Side-chain requirements for a minibinder to a Deinococcus DUF2259 protein

An exposed β-strand lined with arginines poses a double problem: a binder must satisfy its backbone hydrogen bonds while accommodating long, positively charged side chains. Such a strand, beside a partly polar helix, formed the site on this target, a DUF2259 domain-containing protein from Deinococcus (possibly one domain of it). Nothing was measured experimentally; all structures and effects on binding were computed.

Target sequence: MRWFLPLLLLMLLPRAAAGNRLEVQRVAFNVPGTHVLVVTAGSLDGSGFSAAELQVLETNGGTTVLRAQRRSDHASVAQTVASLTGQHSAALKRFGLWPGRTSRPVYRRVFPVLAPVWSEGVRAGQSQTAQARLWSRPVPVELRSFALPSRCPYQELWPEGGRAAGIALRINGQLLYQDRQLPVDRQCAASYALERLDVQGNRVVAVVRAYTPGFEGPNAEPLVLAGKVR

Starting minibinder: MRVRLKLDGEIREGELKVTYSDDDNGEKRYEFLFIDGDEEYSVETNDPEVLKELGLDEYVKLEPREGETYEEFYERLSK

Folding the sequences together gives this model.
């Protein structure tokens, strides 16, 4: 009887999926480039659930206008994407994103390992620089990470020497985005990687992976940043 | 709280959770989480037209009512 208590306690532990990186399915700008849509989706590891997320940002100041997520235990990934985008079709039409102009990245990183790992990203005090083809020339894109105060309750799940971090993103020396404080959904983020950059005219969108603790390694959550580049 | 939400063209009854955050300008942003069994749907927006399109605009005024103490407010939200 007492030998079953440890097994029962293990069965009561949250069944977290292994680390997830839901693929970027689509990036699209509206015709004037004032709004951008980013869709990510895939299967959640360990559960087989499908998941999708959409984000709509205005590009003038990078404000997230709409962020929506859907999970399903029975629909395919494609069905879940169609359901989520269809649920918001009125808003997408109003923003000119139904369908919008599908974008090609000017920078894209392919991750060789399906499960995310902390070392894919830069940690507090580190930076990475990529080259993007903007306006017929390569320009540097710098992602810097730095420590910020945090109320993360899962610090034991950070990699050795890890700590909560935010970022600054620069494109050709211009600051596009800088964290002032960690939002609620990034209190435990400790590593970041630039995945993708898309551009239309002088409007840009970046997908940065924010690495947060998971049960068997980090999740790589999509942090979508938009703005203007001069 | 229990609500009815149109999801995939069907009215579903499920649990709705509302959370609040402030943006950089001090304006509130609302996140809605709807759960019906293993189906989950969430939306966060600052656009009131999105809330109206989803029938969620009635839930954005979760504040103390006129004359309501914070104790009374939290007690009301606990149920």
């Amino acid at each position: 009887m007492r030998w079953f208590l440890p097994l029962l306690l293990l069965m009561l532990l949250p069944r977290a999926a292994a680390g997830n990186r839901l693929e970027v399915q689509r990036v699209a700008f509206n015709v004037p480039g004032t709004h951008v849509l980013v869709v990510t989706a895939g299967s959640l590891d360990g559960s087989g659930f499908s998941a999708a997320e959409l984000q709509v940002l205005e590009t003038n100041g990078g404000t997230t206008v709409l962020r929506a997520q859907r999970r399903s235990d029975h629909a395919s990934v494609a069905q879940t994407v169609a359901s989520l985008t269809g649920q918001h079709s009125a808003a997408l039409k109003r923003f000119g994103l139904w369908p919008g102009r599908t974008s090609r990245p000017v920078y894209r990183r392919v991750f060789p390992v399906l499960a995310p790992v902390w070392s894919e990203g830069v940690r507090a005090g580190q930076s990475q620089t990529a080259q993007a083809r903007l306006w017929s020339r390569p320009v540097p894109v710098e992602l810097r990470s730095f420590a910020l105060p945090s109320r993360c309750p899962y610090q034991e799940l950070w990699p050795e020497g890890g700590r909560a971090a935010g970022i600054a993103l620069r494109i050709n020396g211009q600051l596009l985005y800088q964290d002032r404080q960690l939002p609620v959904d990034r209190q435990c983020a400790a590593s970041y990687a630039l995945e993708r950059l898309d551009v239309q005219g002088n409007r840009v969108v970046a997908v940065v992976r924010a690495y947060t603790p998971g049960f068997e390694g980090p999740n790589a959550e999509p942090l979508v940043l938009a703005g203007k580049v001069r | 709280m229990r609500v009815r939400l149109k999801l995939d063209g069907e009215i579903r009854e499920g649990e709705l959770k509302v959370t609040y955050s402030d943006d950089d300008n001090g304006e509130k942003r609302y996140e809605f989480l709807f759960i019906d069994g293993d189906e989950e749907y969430s939306v966060e927006t600052n656009d009131p037209e999105v809330l109206k399109e989803l029938g969620l605009d009635e839930y954005v005024k979760l504040e103390p009512r006129e004359g309501e103490t914070y104790e009374e407010f939290y007690e009301r939200l606990s149920k």

The binder's fourth strand paired with the target strand around R67–R71, and its first helix lay against the target helix bearing Q87, H88 and R94. Each round introduced substitutions into the parent sequence, the best binder so far, and was judged against it.

1. With D38K and E39A, predicted affinity decreased. Loop residue 38 no longer set a negative charge beside target D73, but alanine on the fourth strand surrendered the salt bridge to target R70 and hydrogen bonds to S72 and H74. That loss probably outweighed any relief of repulsion.

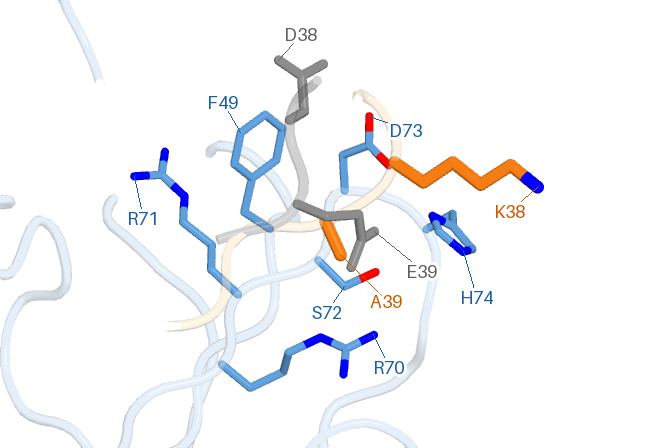
D38K and E39A near target R70, S72, D73 and H74, with old side chains gray, new ones orange and target residues blue. In every panel, a dashed line is a polar contact in that particular model; the description keeps to bonds found in a majority of the models.

2. L7Y and S42N left the modelled interface essentially unchanged. On the first strand, tyrosine exchanged leucine's packing against target R70 and Q87 for a hydrogen bond to R70. Asparagine lost serine's side-chain bond to target Q69 but preserved the backbone pairing, apparently the more important contact.

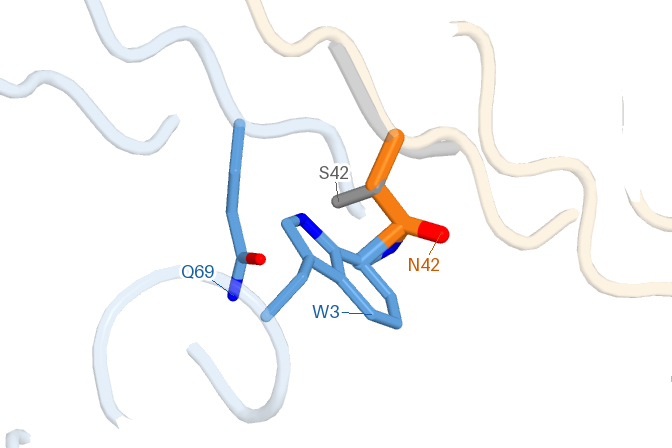
S42N beside target Q69.

3. E40N with N46D decreased predicted affinity sharply. Residue 40 still paired with target R71 but stopped packing against it, while loop residue 46 lost its backbone bond to target V65. Weakening both ends of the paired strand may have been responsible.

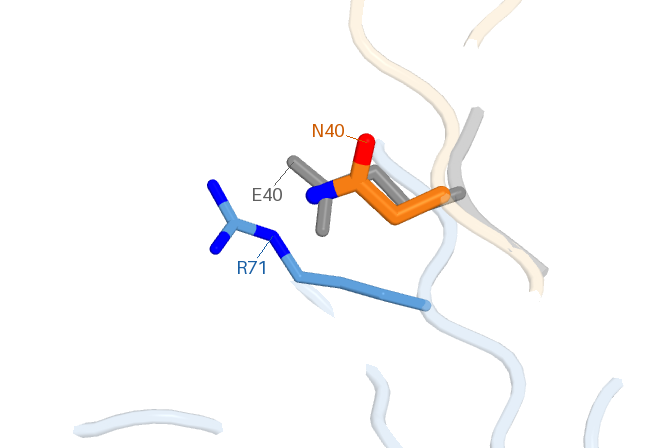
E40N beside target R71.

4. The modelled interface deteriorated with E40Y and V50Y. Y40 retained pairing and packing with target R71, and helical Y50 gained contacts with target L66, H88 and A91. However, binder K6 and D8 lost their backbone bonds to target Q87, suggesting that the added bulk displaced the binder.

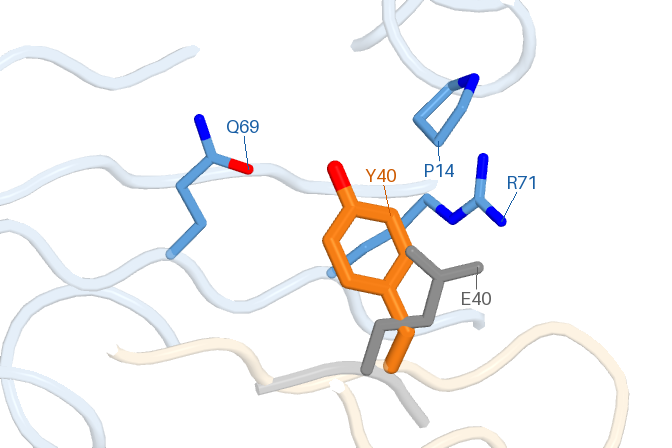
E40Y near target Q69 and R71.

5. L7T and E53Y brought a large decrease in predicted affinity. Threonine kept contact with target Q87 but not R70. Helical Y53 packed against target A90 and A91 but could not replace glutamate's salt bridge to R94, a plausible cause, although the binder's backbone bonds to Q87 also disappeared.

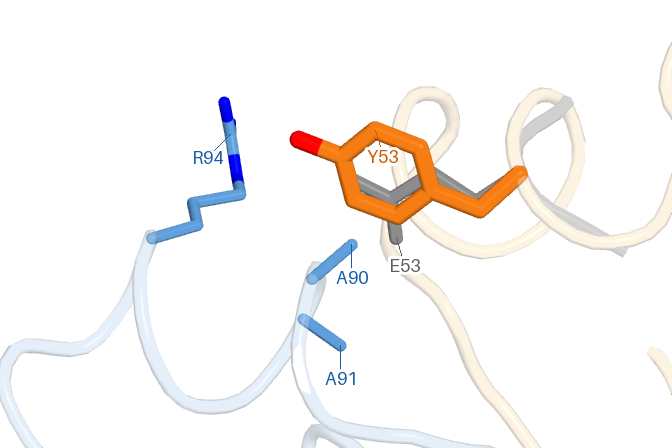
E53Y near target A90, A91 and R94.

6. Under E49S and L54F, both in the first helix, the modelled interface deteriorated. Serine scarcely reached target R94, against which glutamate had packed. Phenylalanine met target Q87 and H88 as leucine had, so either the shortened residue 49 or crowding at 54 could explain the result.

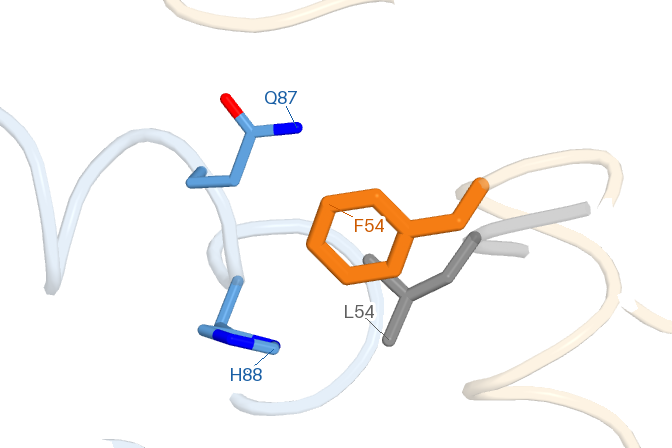
L54F against target Q87 and H88.

7. R29L and L54A improved the modelled interface and entered the parent sequence. On the third strand, leucine packed against target T64 where arginine had hydrogen-bonded to its backbone. Alanine withdrew from target Q87 and H88, while binder D22 gained contacts with target P183 and V184, and binder D24 with Y177. Removing bulk and a positive charge may have let the binder settle differently.

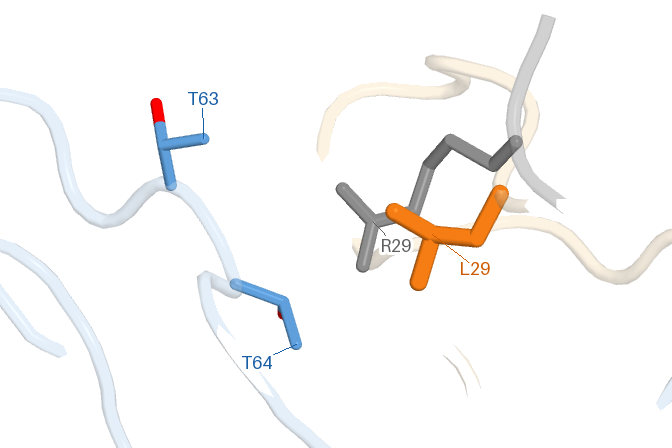
R29L near target T63 and T64.

8. Predicted affinity decreased steeply with D8K and E53R. No reliable binding pose emerged, so new contacts could not be assigned. Loop residue D8 and helical E53 had formed salt bridges with target R70 and R94, respectively; reversing both charges presumably turned attraction into repulsion.

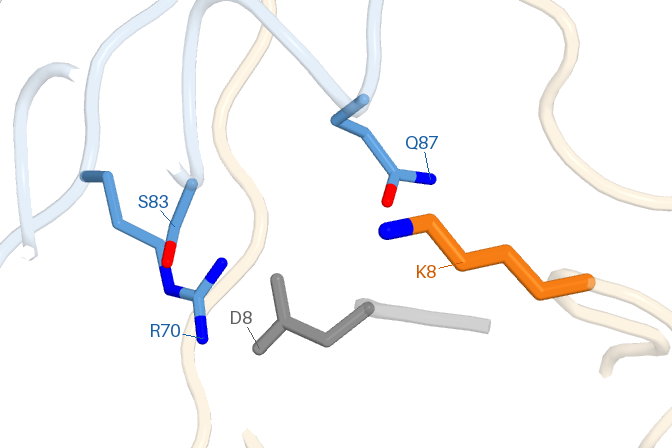
D8K, laid onto the parent's pose, near target R70, S83 and Q87.

9. V43R with E44Q made the modelled interface deteriorate severely, and the binder could not be placed with confidence. On the fourth strand, valine had packed against target H88 and glutamate had formed a salt bridge with target R67. A bulky cation and the loss of an acid probably both suited this basic surface poorly.

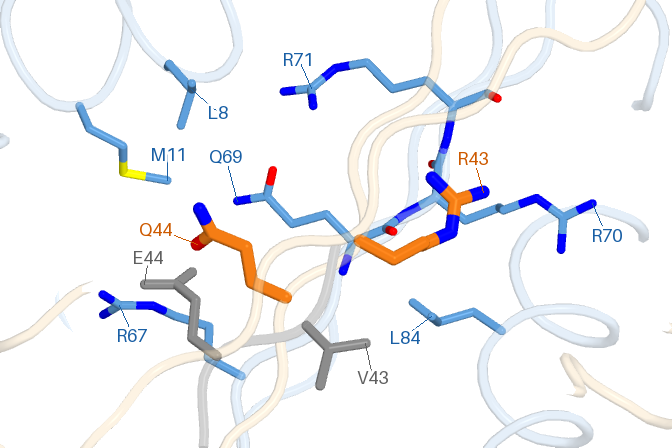
V43R and E44Q, laid onto the parent's pose, near target R67, Q69, R70 and L84.

10. D38E and D47E left predicted affinity about level. E38 gained a backbone bond to target D73 but remained near its like charge. In the loop after the fourth strand, E47 traded the salt bridge to target R94 for packing against V65, perhaps affordably because binder E53 still engaged R94.

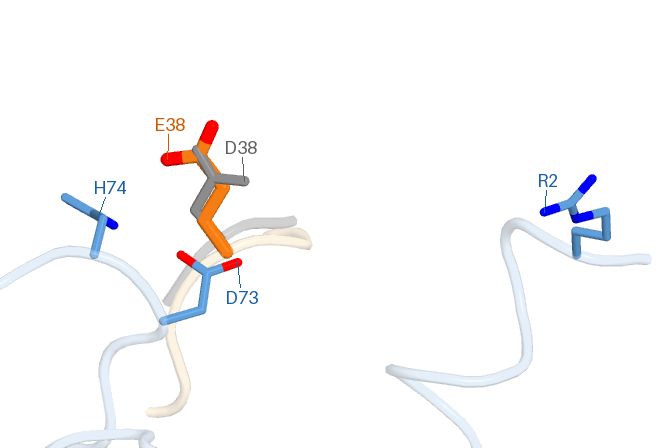
D38E near target D73 and H74.

11. A large deterioration of the modelled interface followed D23V and Y41H. Second-strand residue 23 made little contact in either form. On the fourth strand, tyrosine had packed among target R70, L84, Q87 and H88 and hydrogen-bonded to H88, whereas histidine only grazed the site. The binder's backbone bonds to Q87 also vanished, but neither substitution was tested alone.

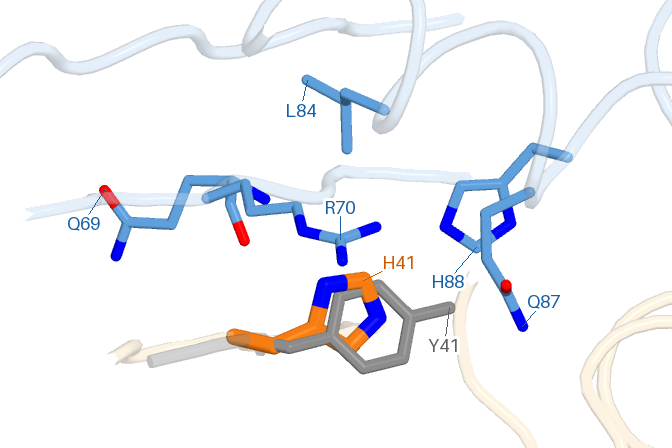
Y41H among target R70, L84, Q87 and H88.

12. With D22H and D24P, predicted affinity increased, and both were carried forward. Second-strand residue 22 lost its contacts with target R67, P183 and V184. Loop residue P24 kept the backbone bond to target Y177 and extended its packing from Y177 and L225 to L223, while binder D23 gained a bond to the backbone of target T64. Proline's nonpolar ring plausibly suited this hydrophobic patch better than a carboxylate.

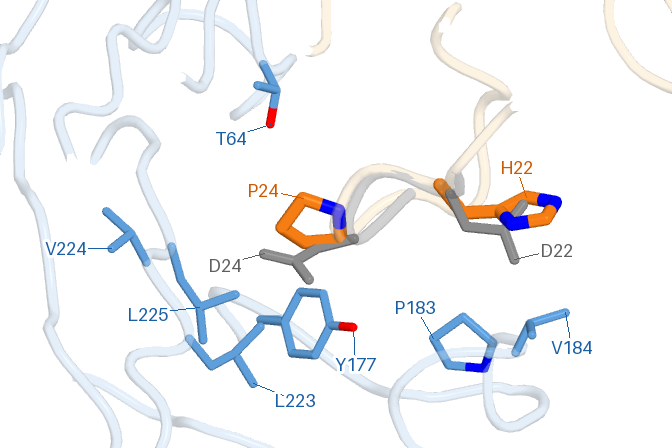
D22H and D24P near target Y177, P183, V184, L223 and L225.

13. N25H and K79A made no appreciable difference to the modelled interface. Loop residue 25 kept its bond to the backbone of target G61 and added packing against Y177, without evident benefit. The binder's terminal residue 79 had no steady contact in either form.

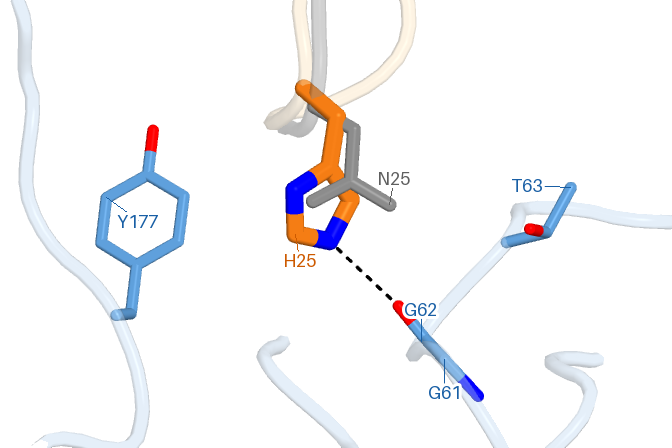
N25H near target G61 and Y177.

14. Predicted affinity held steady with L7V and E27K. The shorter valine largely withdrew from target Q87, suggesting that this packing was dispensable. Third-strand residue 27 stayed clear of the target, which may explain why charge reversal was tolerated there.

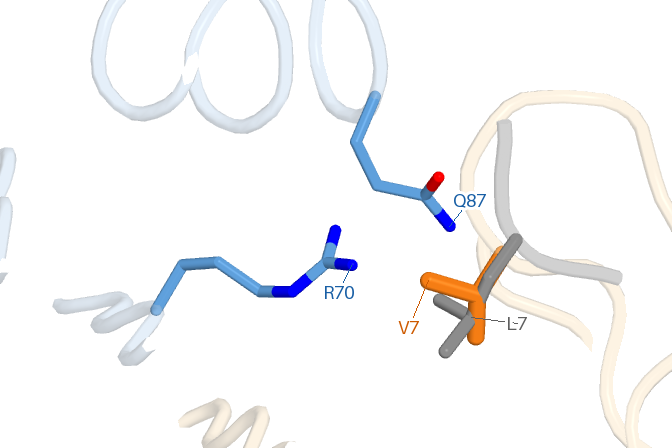
L7V near target R70 and Q87.

15. E27K with E53D gave a comparable modelled interface. Lysine only brushed target T63. Aspartate preserved the salt bridge to target R94 and packed against A90 and A91, suggesting that charge mattered more than length at position 53.

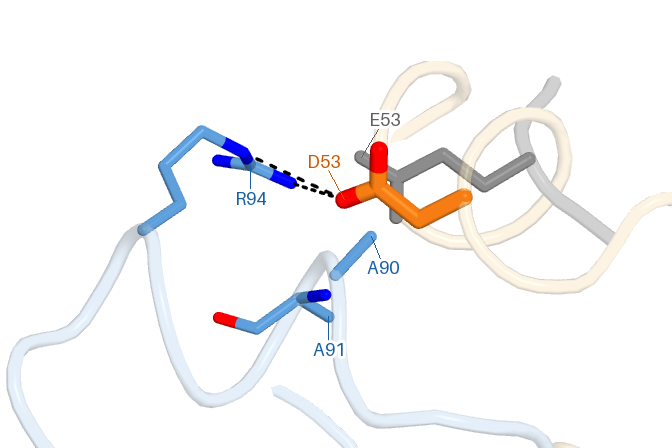
E53D near target A90, A91 and R94.

16. L7V and R12K produced little change in predicted affinity. Valine again made only marginal contact with target Q87. On the second strand, lysine kept a positive charge near target R70, leaving any repulsion in place.

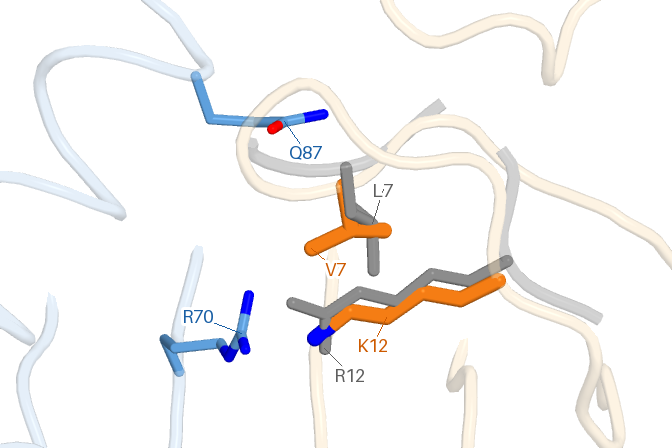
L7V and R12K near target R70 and Q87.

17. The modelled interface was much the same with D38S and E53D. Serine removed the like charge beside target D73 but also the packing against it, possibly offsetting effects. Aspartate again maintained the salt bridge to target R94.

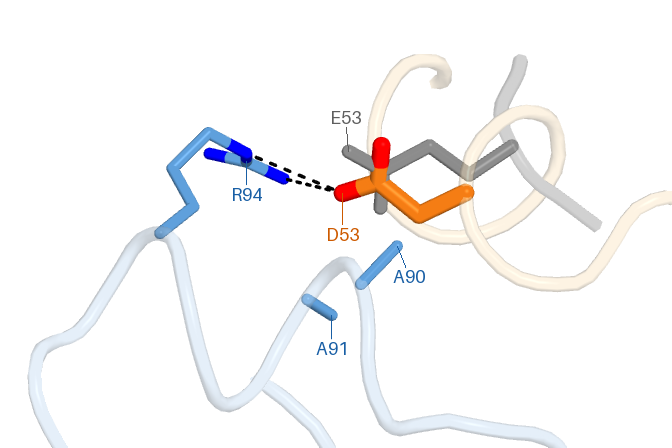
E53D beside target R94, A90 and A91.

18. After Y41N and E66P, predicted affinity remained similar. Asparagine gave up tyrosine's contacts with target L84, Q87 and H88, but packed against and hydrogen-bonded to R70. Binder loop residue 66 made no steady contact before or after. An aromatic ring was thus not essential at 41; holding R70, which histidine scarcely touched in round 11, may have sufficed.

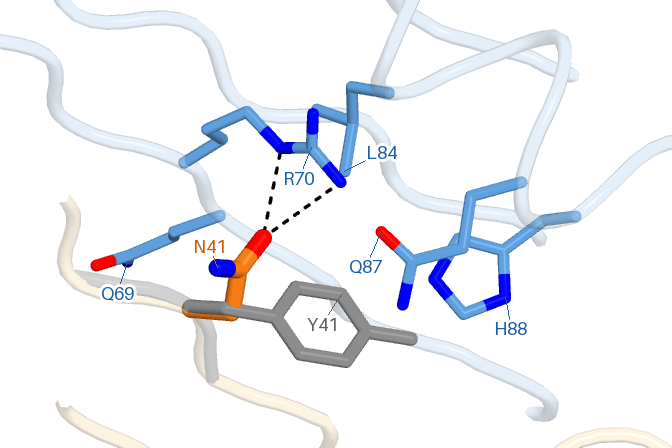
Y41N among target R70, L84, Q87 and H88.

The best design was that of round 12, carrying D22H, D24P, R29L and L54A. Its interface was modelled with confidence, and its predicted affinity was far higher than at the start.

Final sequence: MRVRLKLDGEIREGELKVTYSHDPNGEKLYEFLFIDGDEEYSVETNDPEVLKEAGLDEYVKLEPREGETYEEFYERLSK

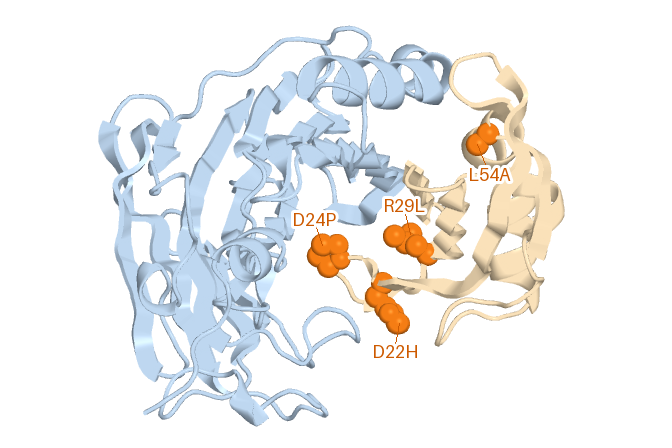
The final complex, with the target pale blue, the binder pale orange and side chains differing from the start as orange spheres.

Because substitutions came in pairs, individual preferences remained inferences. The predictions favored a binder strand, residues 40–45, paired with target V65–R71, and acids facing the target's arginines: D8 and E39 at R70, E44 at R67, and either acid at position 53 for R94. They also favored retaining E40 against target R71, a compact nonpolar residue at binder position 43, and tyrosine or asparagine at 41 to engage target R70. The gains came with nonpolar P24 against target Y177, L223 and L225, accompanied by H22, and with L29 against target T64, accompanied by a small residue at 54. Designs fared worse in the models when they removed or reversed the key acids, put arginine at 43, or placed aromatic bulk in the binder's helix at 50, 53 or 54.